# Reading a minibinder interface on a DUF2703 protein

An aspartate sits just past the end of an exposed strand, a lone negative charge beside a largely oily patch. It marks one end of a binding site on a DUF2703 domain-containing protein from Methanofollis, the target of a 67-residue minibinder. All structures and binding changes here are computed predictions, not laboratory observations.

Target sequence: MPPTPALVVDGDLKVAGRVATVPEIKALLQETVLVVEWRHIGEDIDATCERCAATGRVLAAVVEEVRPALAARGVRVEMVETVLPAERIAESNTILFNGTPLEDLLEEVRVEMTPCASCSCIVGTDASCRAIVCGDETCEAVPADLIRRAALKAAGR

Starting binder: SEFDLDKLKKTKVLDNLTPEETFRLIRILLIAHAKGKKYEVTIKMKLDGEKLTVKIYPDGTVEVKRN

That aspartate is the target's D10. The binder's fourth strand pairs with the target backbone at A6, V8 and D10, while its first helix lies against the target's P5, V19 and the helix running from V22 to Q30. Every substitution is in the binder, and each trial is compared with the current lead, initially the starting design.

1. Which bin do I31E and E50I belong in: stronger binder, weaker binder or no change? Stronger, by prediction. In the first helix, E31 rests against target V19 as the isoleucine did, and position 50, in the third strand, has no lasting target contact before or after. Binder H33 gains a hydrogen bond to target T4 and packs against T4 and P5, while binder R27 loses target A20 and T21, and binder A34 loses P5. The helix may be settling differently, though neither substitution can be credited alone. This pair becomes the current lead.

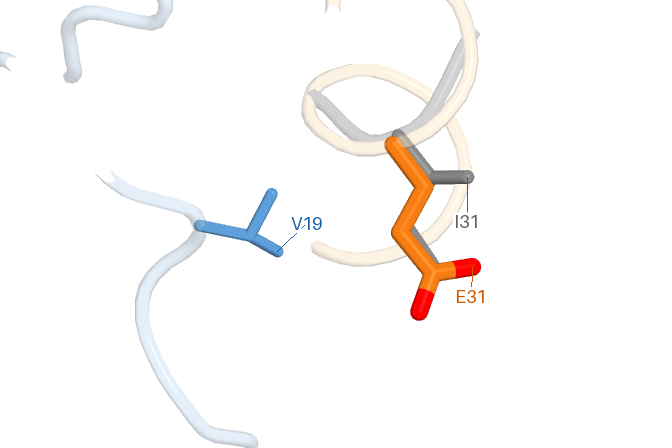
I31E beside target V19, with the old side chain gray, the new one orange and target residues blue. In every panel, a dashed line is a polar contact in that particular model; a bond that most other predictions lack is treated as absent in the text.

2. True or false: L47F with E63I changes binding very little? False; predicted binding deteriorates. In the second strand, F47 keeps the leucine's contact with target L29 and also reaches Q30, but binder F23 and D48 both lose their hold on Q30. In the fourth strand, I63 only grazes target V8, which the glutamate lay against. Crowding around Q30 or looser strand packing could explain the drop.

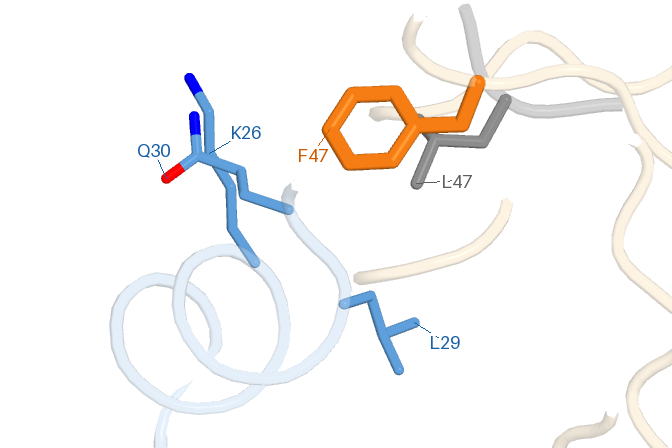
L47F near target K26, L29 and Q30, with the old binder laid onto the new pose.

3. Is the T61I and V64I variant a weaker or stronger partner? Weaker, the prediction suggests. Both sit in the pairing strand: I61 reaches target P2, and I64 adds target L7 to its L29 contact while keeping its backbone hydrogen bonds. However, binder L30 loses target L7, and binder F23 and H33 give up packing on target Q30 and T4. The strand seems to gain at the helix's expense.

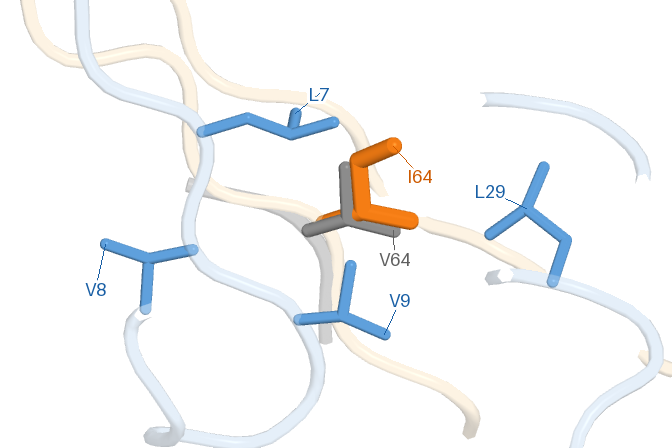
V64I among target L7, V8, V9 and L29.

4. Where do R24D and V62A fall: stronger, weaker or unchanged? Unchanged, as modelled, so the current lead stays. Helix position 24 is only marginally in reach of target V22 with either charge. A62 loses the valine's packing on target L7 but still pairs with A6 and V8, since those hydrogen bonds use the backbone. New packing from binder V64 to target V9 may help compensate.

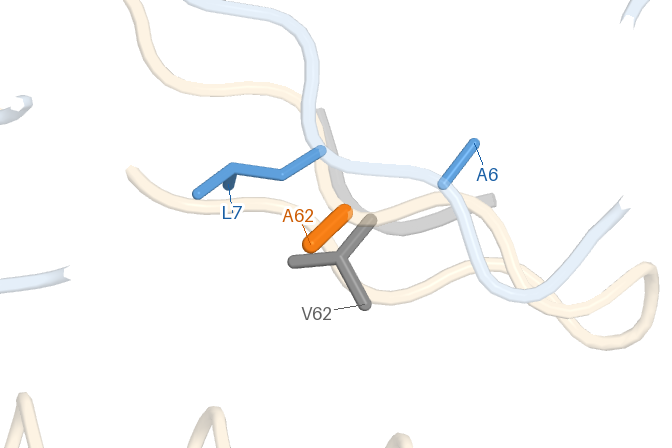
V62A beside target A6 and L7.

5. True or false: I26R with D59Q makes little difference? False; predicted binding falls sharply, and the binder has no reliable placement. Helix residue I26 had packed against target I25, and the backbone of loop residue D59 had hydrogen-bonded to target T4. Forcing a long, charged arginine into an oily contact is the likelier problem, though the two substitutions are not separated.

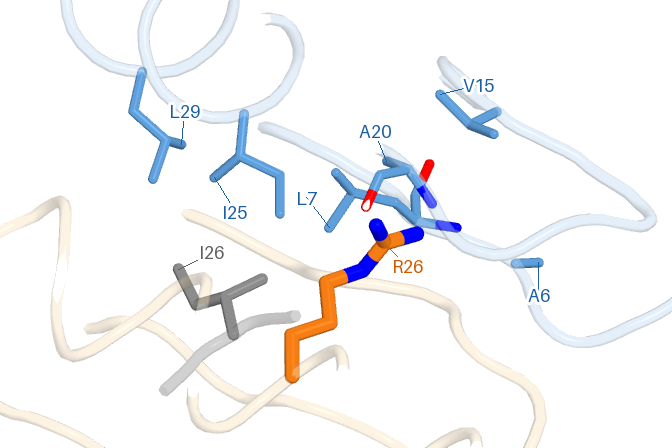
I26R near target L7, I25 and L29, with the variant laid onto the earlier design's pose.

6. Do F23H and A34L make a weaker or stronger partner? Apparently neither, by prediction, and they are not kept. H23 retains target I25 and K26 but loses the phenylalanine's contacts with L29 and Q30. Farther along the helix, L34 packs against target P5 and V19, where alanine made little contact. A loss at one end may be balanced by a gain at the other.

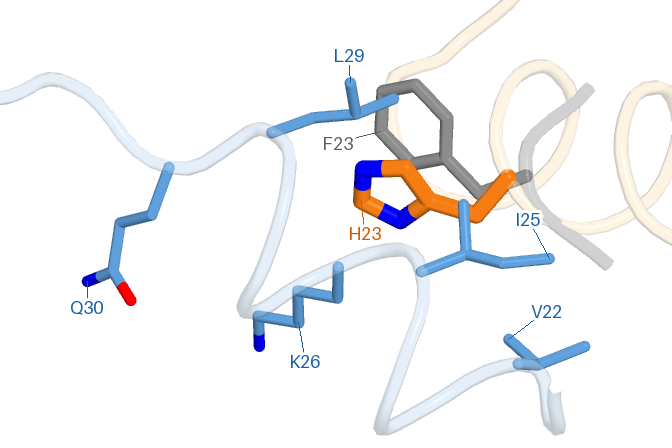
F23H beside target I25, K26, L29 and Q30.

7. Stronger, weaker or no change: which bin takes R27Q with E31I? Weaker, by a large predicted margin. In the helix, Q27 keeps target V22, adds I25 and hydrogen-bonds to the backbone of A20, while I31 still touches V19. Binder H33 loses its hydrogen bond to target T4 and its packing on P5, both gained when E31 arrived. That hints at a link with position 31, but the contacts do not explain so large a drop.

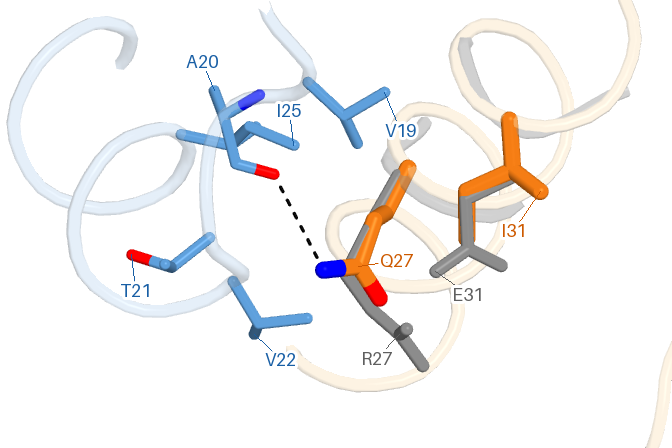
R27Q and E31I near target V19, A20, V22 and I25.

8. True or false: L47F with R66E leaves binding much as it was? False; predicted binding collapses, with no dependable pose. L47 had packed on target L29, and R66, at the end of the pairing strand, had formed a salt bridge with target D10. Since F47 still allowed a pose in trial 2, suspicion falls on the glutamate, which would set one negative charge against another.

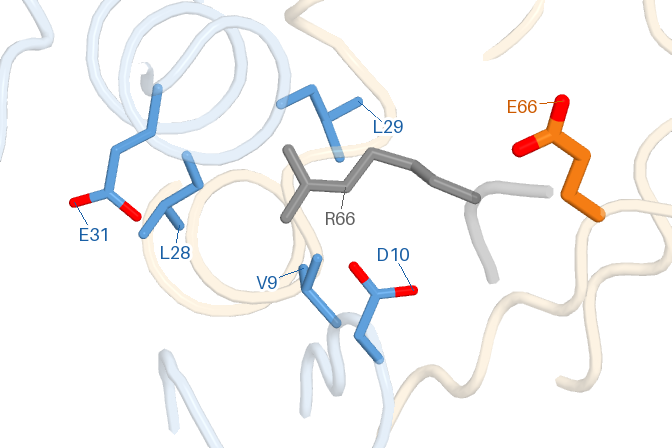
R66E near target D10, L29 and E31, with the variant laid onto the earlier design's pose.

9. Is the F23W and I26G variant a weaker or stronger partner? Much weaker, it appears, and the model cannot place it with confidence. F23 had spread across target I25, K26, L29 and Q30, with I26 also on I25. Tryptophan may be too bulky here, while glycine removes an oily side chain and tends to destabilize helices. Either could undo the contact.

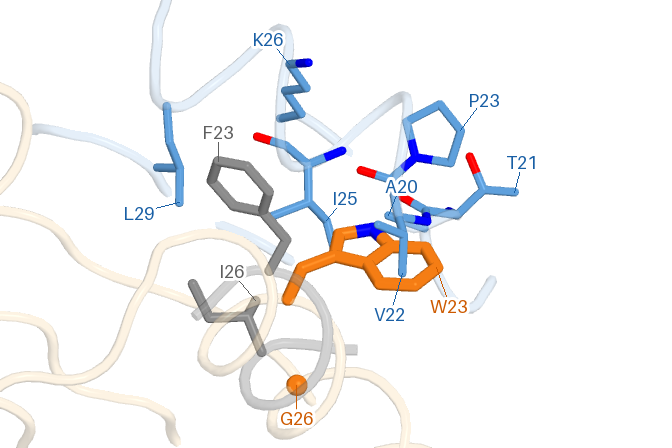
F23W and I26G near target V22, I25, K26 and L29, with the variant laid onto the earlier design's pose.

10. Which bin suits D48Y and R66H: stronger, weaker or no change? Stronger, and the predicted gain is large. In its loop, Y48 keeps the aspartate's hydrogen bond to target Q30, packs against Q30, V35, N98 and G99, and hydrogen-bonds to the N98 backbone. H66 trades the salt bridge with target D10 for a hydrogen bond and adds packing on L29 and V33. Binder I50 now meets target V35 and E78, and binder I26 reaches target L29. Both rings offer a flat packing surface along with a polar group, which plausibly suits these mixed surroundings. Together they enter the current lead.

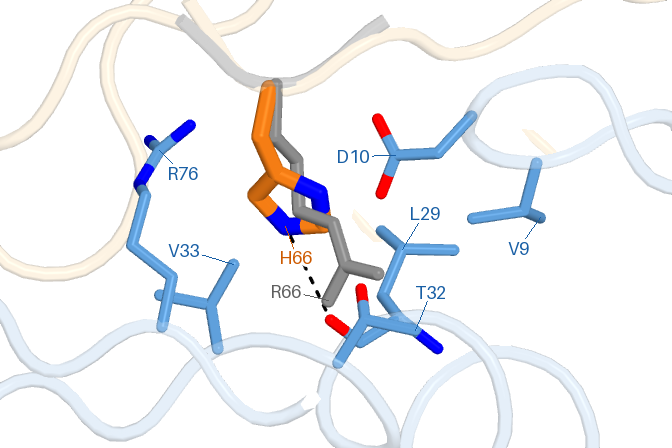
R66H near target D10, L29 and V33, with the old binder laid onto the new pose.

11. True or false: I28A with V64I changes binding very little? True, as computed, and the current lead stands. Helix position 28 has no persistent target contact with either residue. As in trial 3, I64 gains target L7 while binder L30 loses it, and this time binder I26 also loses target L29. The extra methyl group seems merely to redistribute the packing.

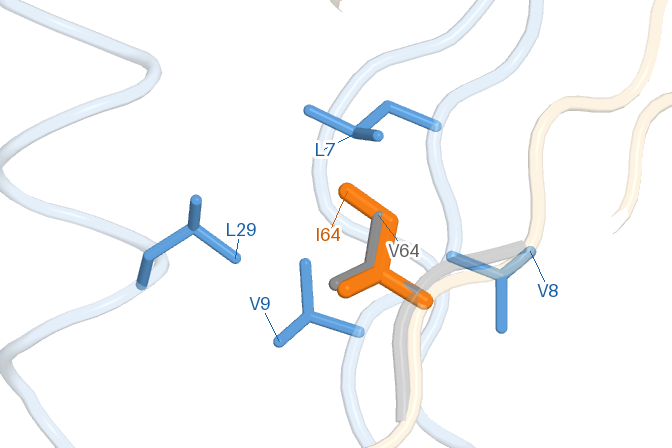
V64I beside target L7, V8, V9 and L29.

12. Do E31Q and V62M give a weaker or stronger partner? Far weaker, by prediction, with no convincing bound arrangement. E31 had rested on target V19, and V62 had packed on L7 while pairing with A6 and V8. Alanine was tolerated at 62 in trial 4, so methionine may simply be too long, though losing the charge at 31 could also matter.

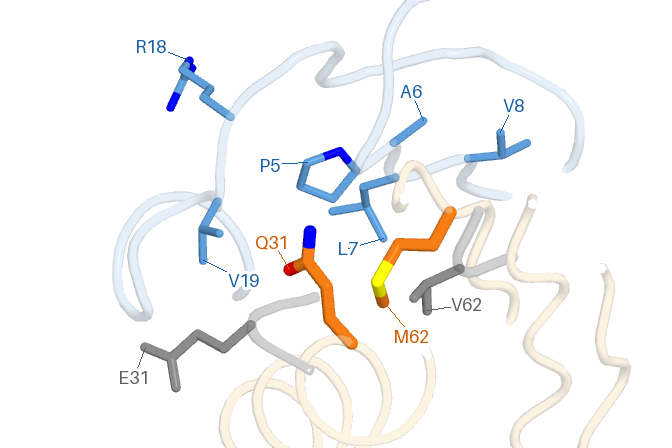
V62M and E31Q near target A6, L7, V8 and V19, with the variant laid onto the earlier design's pose.

13. How would you sort L30T with N67F: stronger, weaker or unchanged? Much weaker in the model, which finds no secure pose. Helix residue L30 had nestled among target P5, L7 and V19, whereas the terminal N67 only skimmed target R76. Threonine is shorter, more polar and less suited to a helix, so it is the more plausible cause.

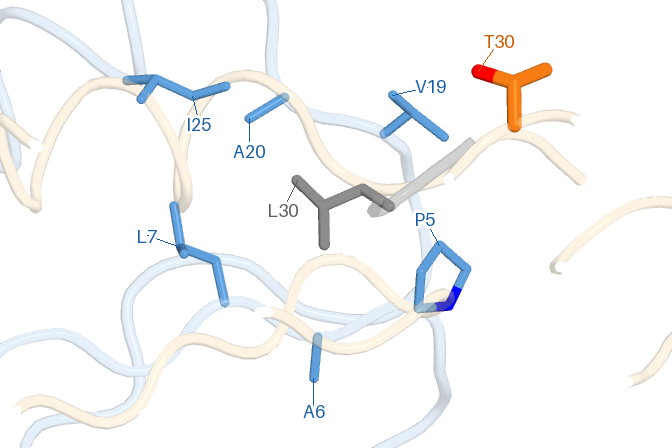
L30T near target P5, L7 and V19, with the variant laid onto the earlier design's pose.

14. True or false: F23H with R27Q hardly affects binding? False; predicted binding deteriorates badly and the pose becomes uncertain. F23 had covered target I25, K26 and L29, and R27 had leaned on V22. H23 was tolerated alongside L34 in an earlier lead, whereas Q27 also featured in the large loss of trial 7. That points toward position 27 without isolating it.

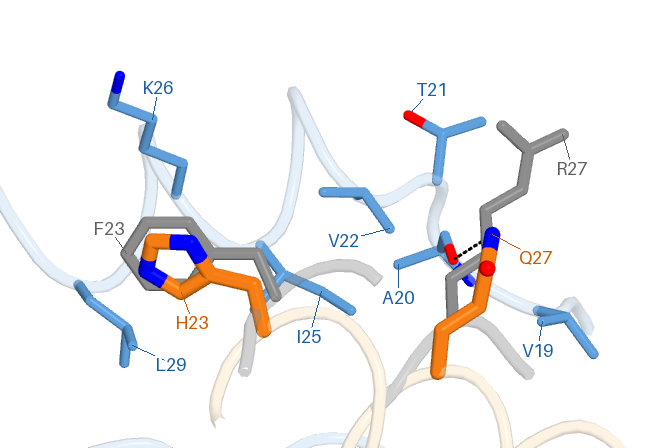
F23H and R27Q near target V22, I25, K26 and L29.

15. Is the R27P and K65L variant a weaker or stronger partner? Far weaker, the model suggests, with no trustworthy placement. R27 had packed on target V22, while K65, in the pairing strand, had only brushed D10. Proline lacks the backbone hydrogen that a helix needs, so it probably distorts the binder's first helix as well as removing the arginine.

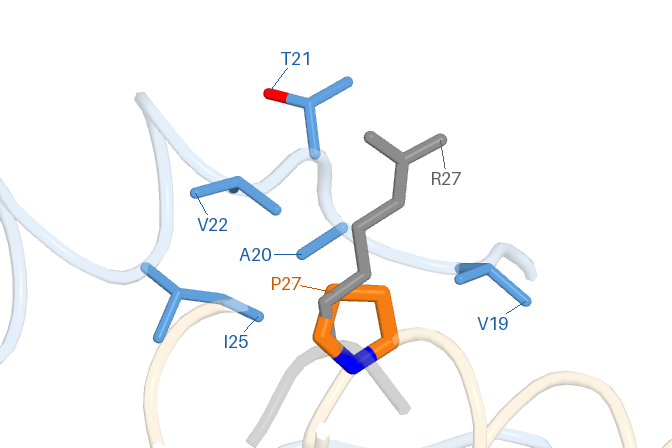
R27P near target V19, A20, V22 and I25.

16. Into which bin go Y48L and V64L: stronger, weaker or no change? Weaker, with a large predicted loss. L48 still touches target V35 and N98, but the tyrosine's hydrogen bonds and its packing on Q30 and G99 are gone. L64 keeps its strand pairing and adds target L7 and V9, while binder I26, L30 and H33 lose contacts with target L29, V19 and T4, respectively. Oily bulk seems a poor replacement for tyrosine, although crowding at 64 may share the blame.

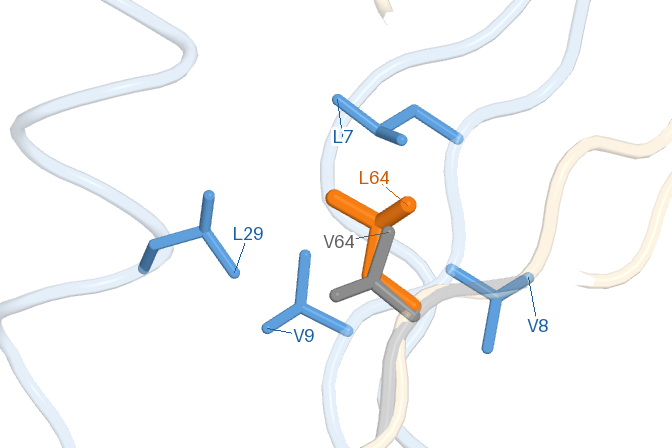
V64L among target L7, V8, V9 and L29.

17. True or false: E31K with G49P has little effect on binding? False; predicted binding drops steeply and no clear pose emerges. E31 had lain against target V19, and loop residue G49 was at the fringe of target V80. Lysine reverses the charge near the target's R18, while proline could reshape the turn between binder Y48 and I50. Either is a plausible cause.

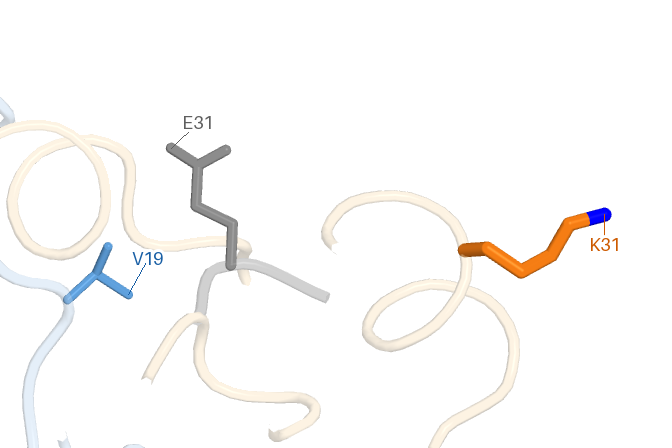
E31K beside target V19, with the variant laid onto the earlier design's pose.

18. Do D59N and K65Q make a weaker or stronger partner? Apparently neither, as predicted, so they are not kept. In the loop before the pairing strand, N59 loses the backbone hydrogen bond to target T4, while Q65 gains a hydrogen bond to target D10. These polar changes at opposite ends of the strand may cancel out.

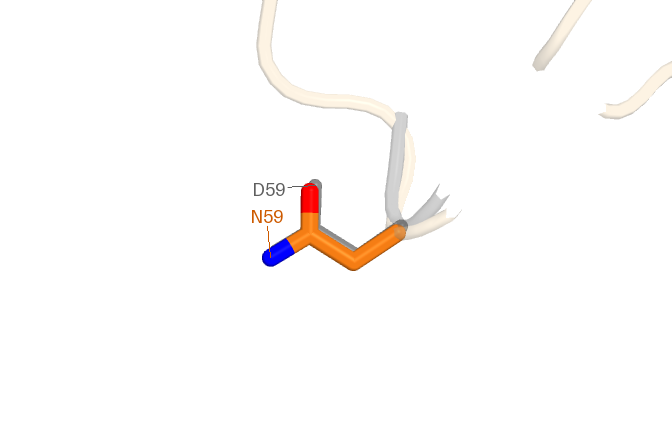
A close-up of D59N, with no target residue near enough to be drawn.

The best design is the one from trial 10. It carries I31E, D48Y, E50I and R66H, has a confidently modelled interface, and is predicted to bind far better than the start.

Final binder: SEFDLDKLKKTKVLDNLTPEETFRLIRILLEAHAKGKKYEVTIKMKLYGIKLTVKIYPDGTVEVKHN

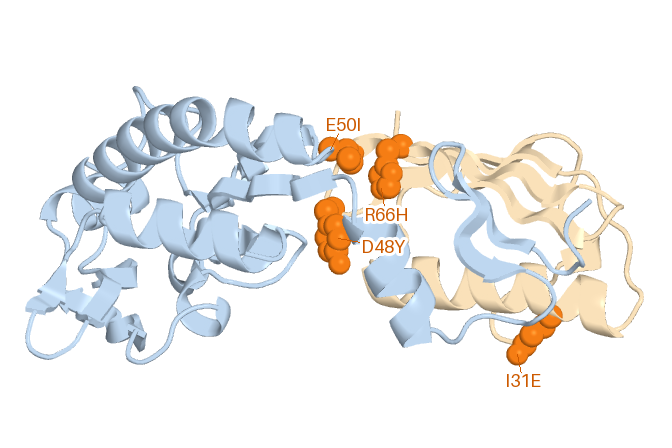
The whole final complex, with the target pale blue, the binder pale orange and side chains that differ from the start shown as orange spheres.

So what does this target want? The predictions favor a strand that pairs through binder G60, V62, V64 and H66 with target A6, V8 and D10, with compact side chains at 62 and 64. Alongside it, they favor oily residues at binder 23, 26, 30 and 47, covering target P5, L7, V19, I25 and L29. Binder H33 adds a polar contact at target T4. R27 and E31 are worth keeping, since every variant that replaced either fared much worse, though always with another substitution present.

At the D10 end of the site, the predictions favor rings that both pack and hydrogen-bond: tyrosine at binder 48 for target Q30 and N98, and histidine at 66 for target D10 and L29, with binder I50 covering target V35. They argue against an acid facing D10, charged or polar residues at binder 26 and 30, glycine or proline in the contact helix, and extra bulk that wins one contact while displacing its neighbors. Because the substitutions came in pairs, these preferences for individual positions remain inferences.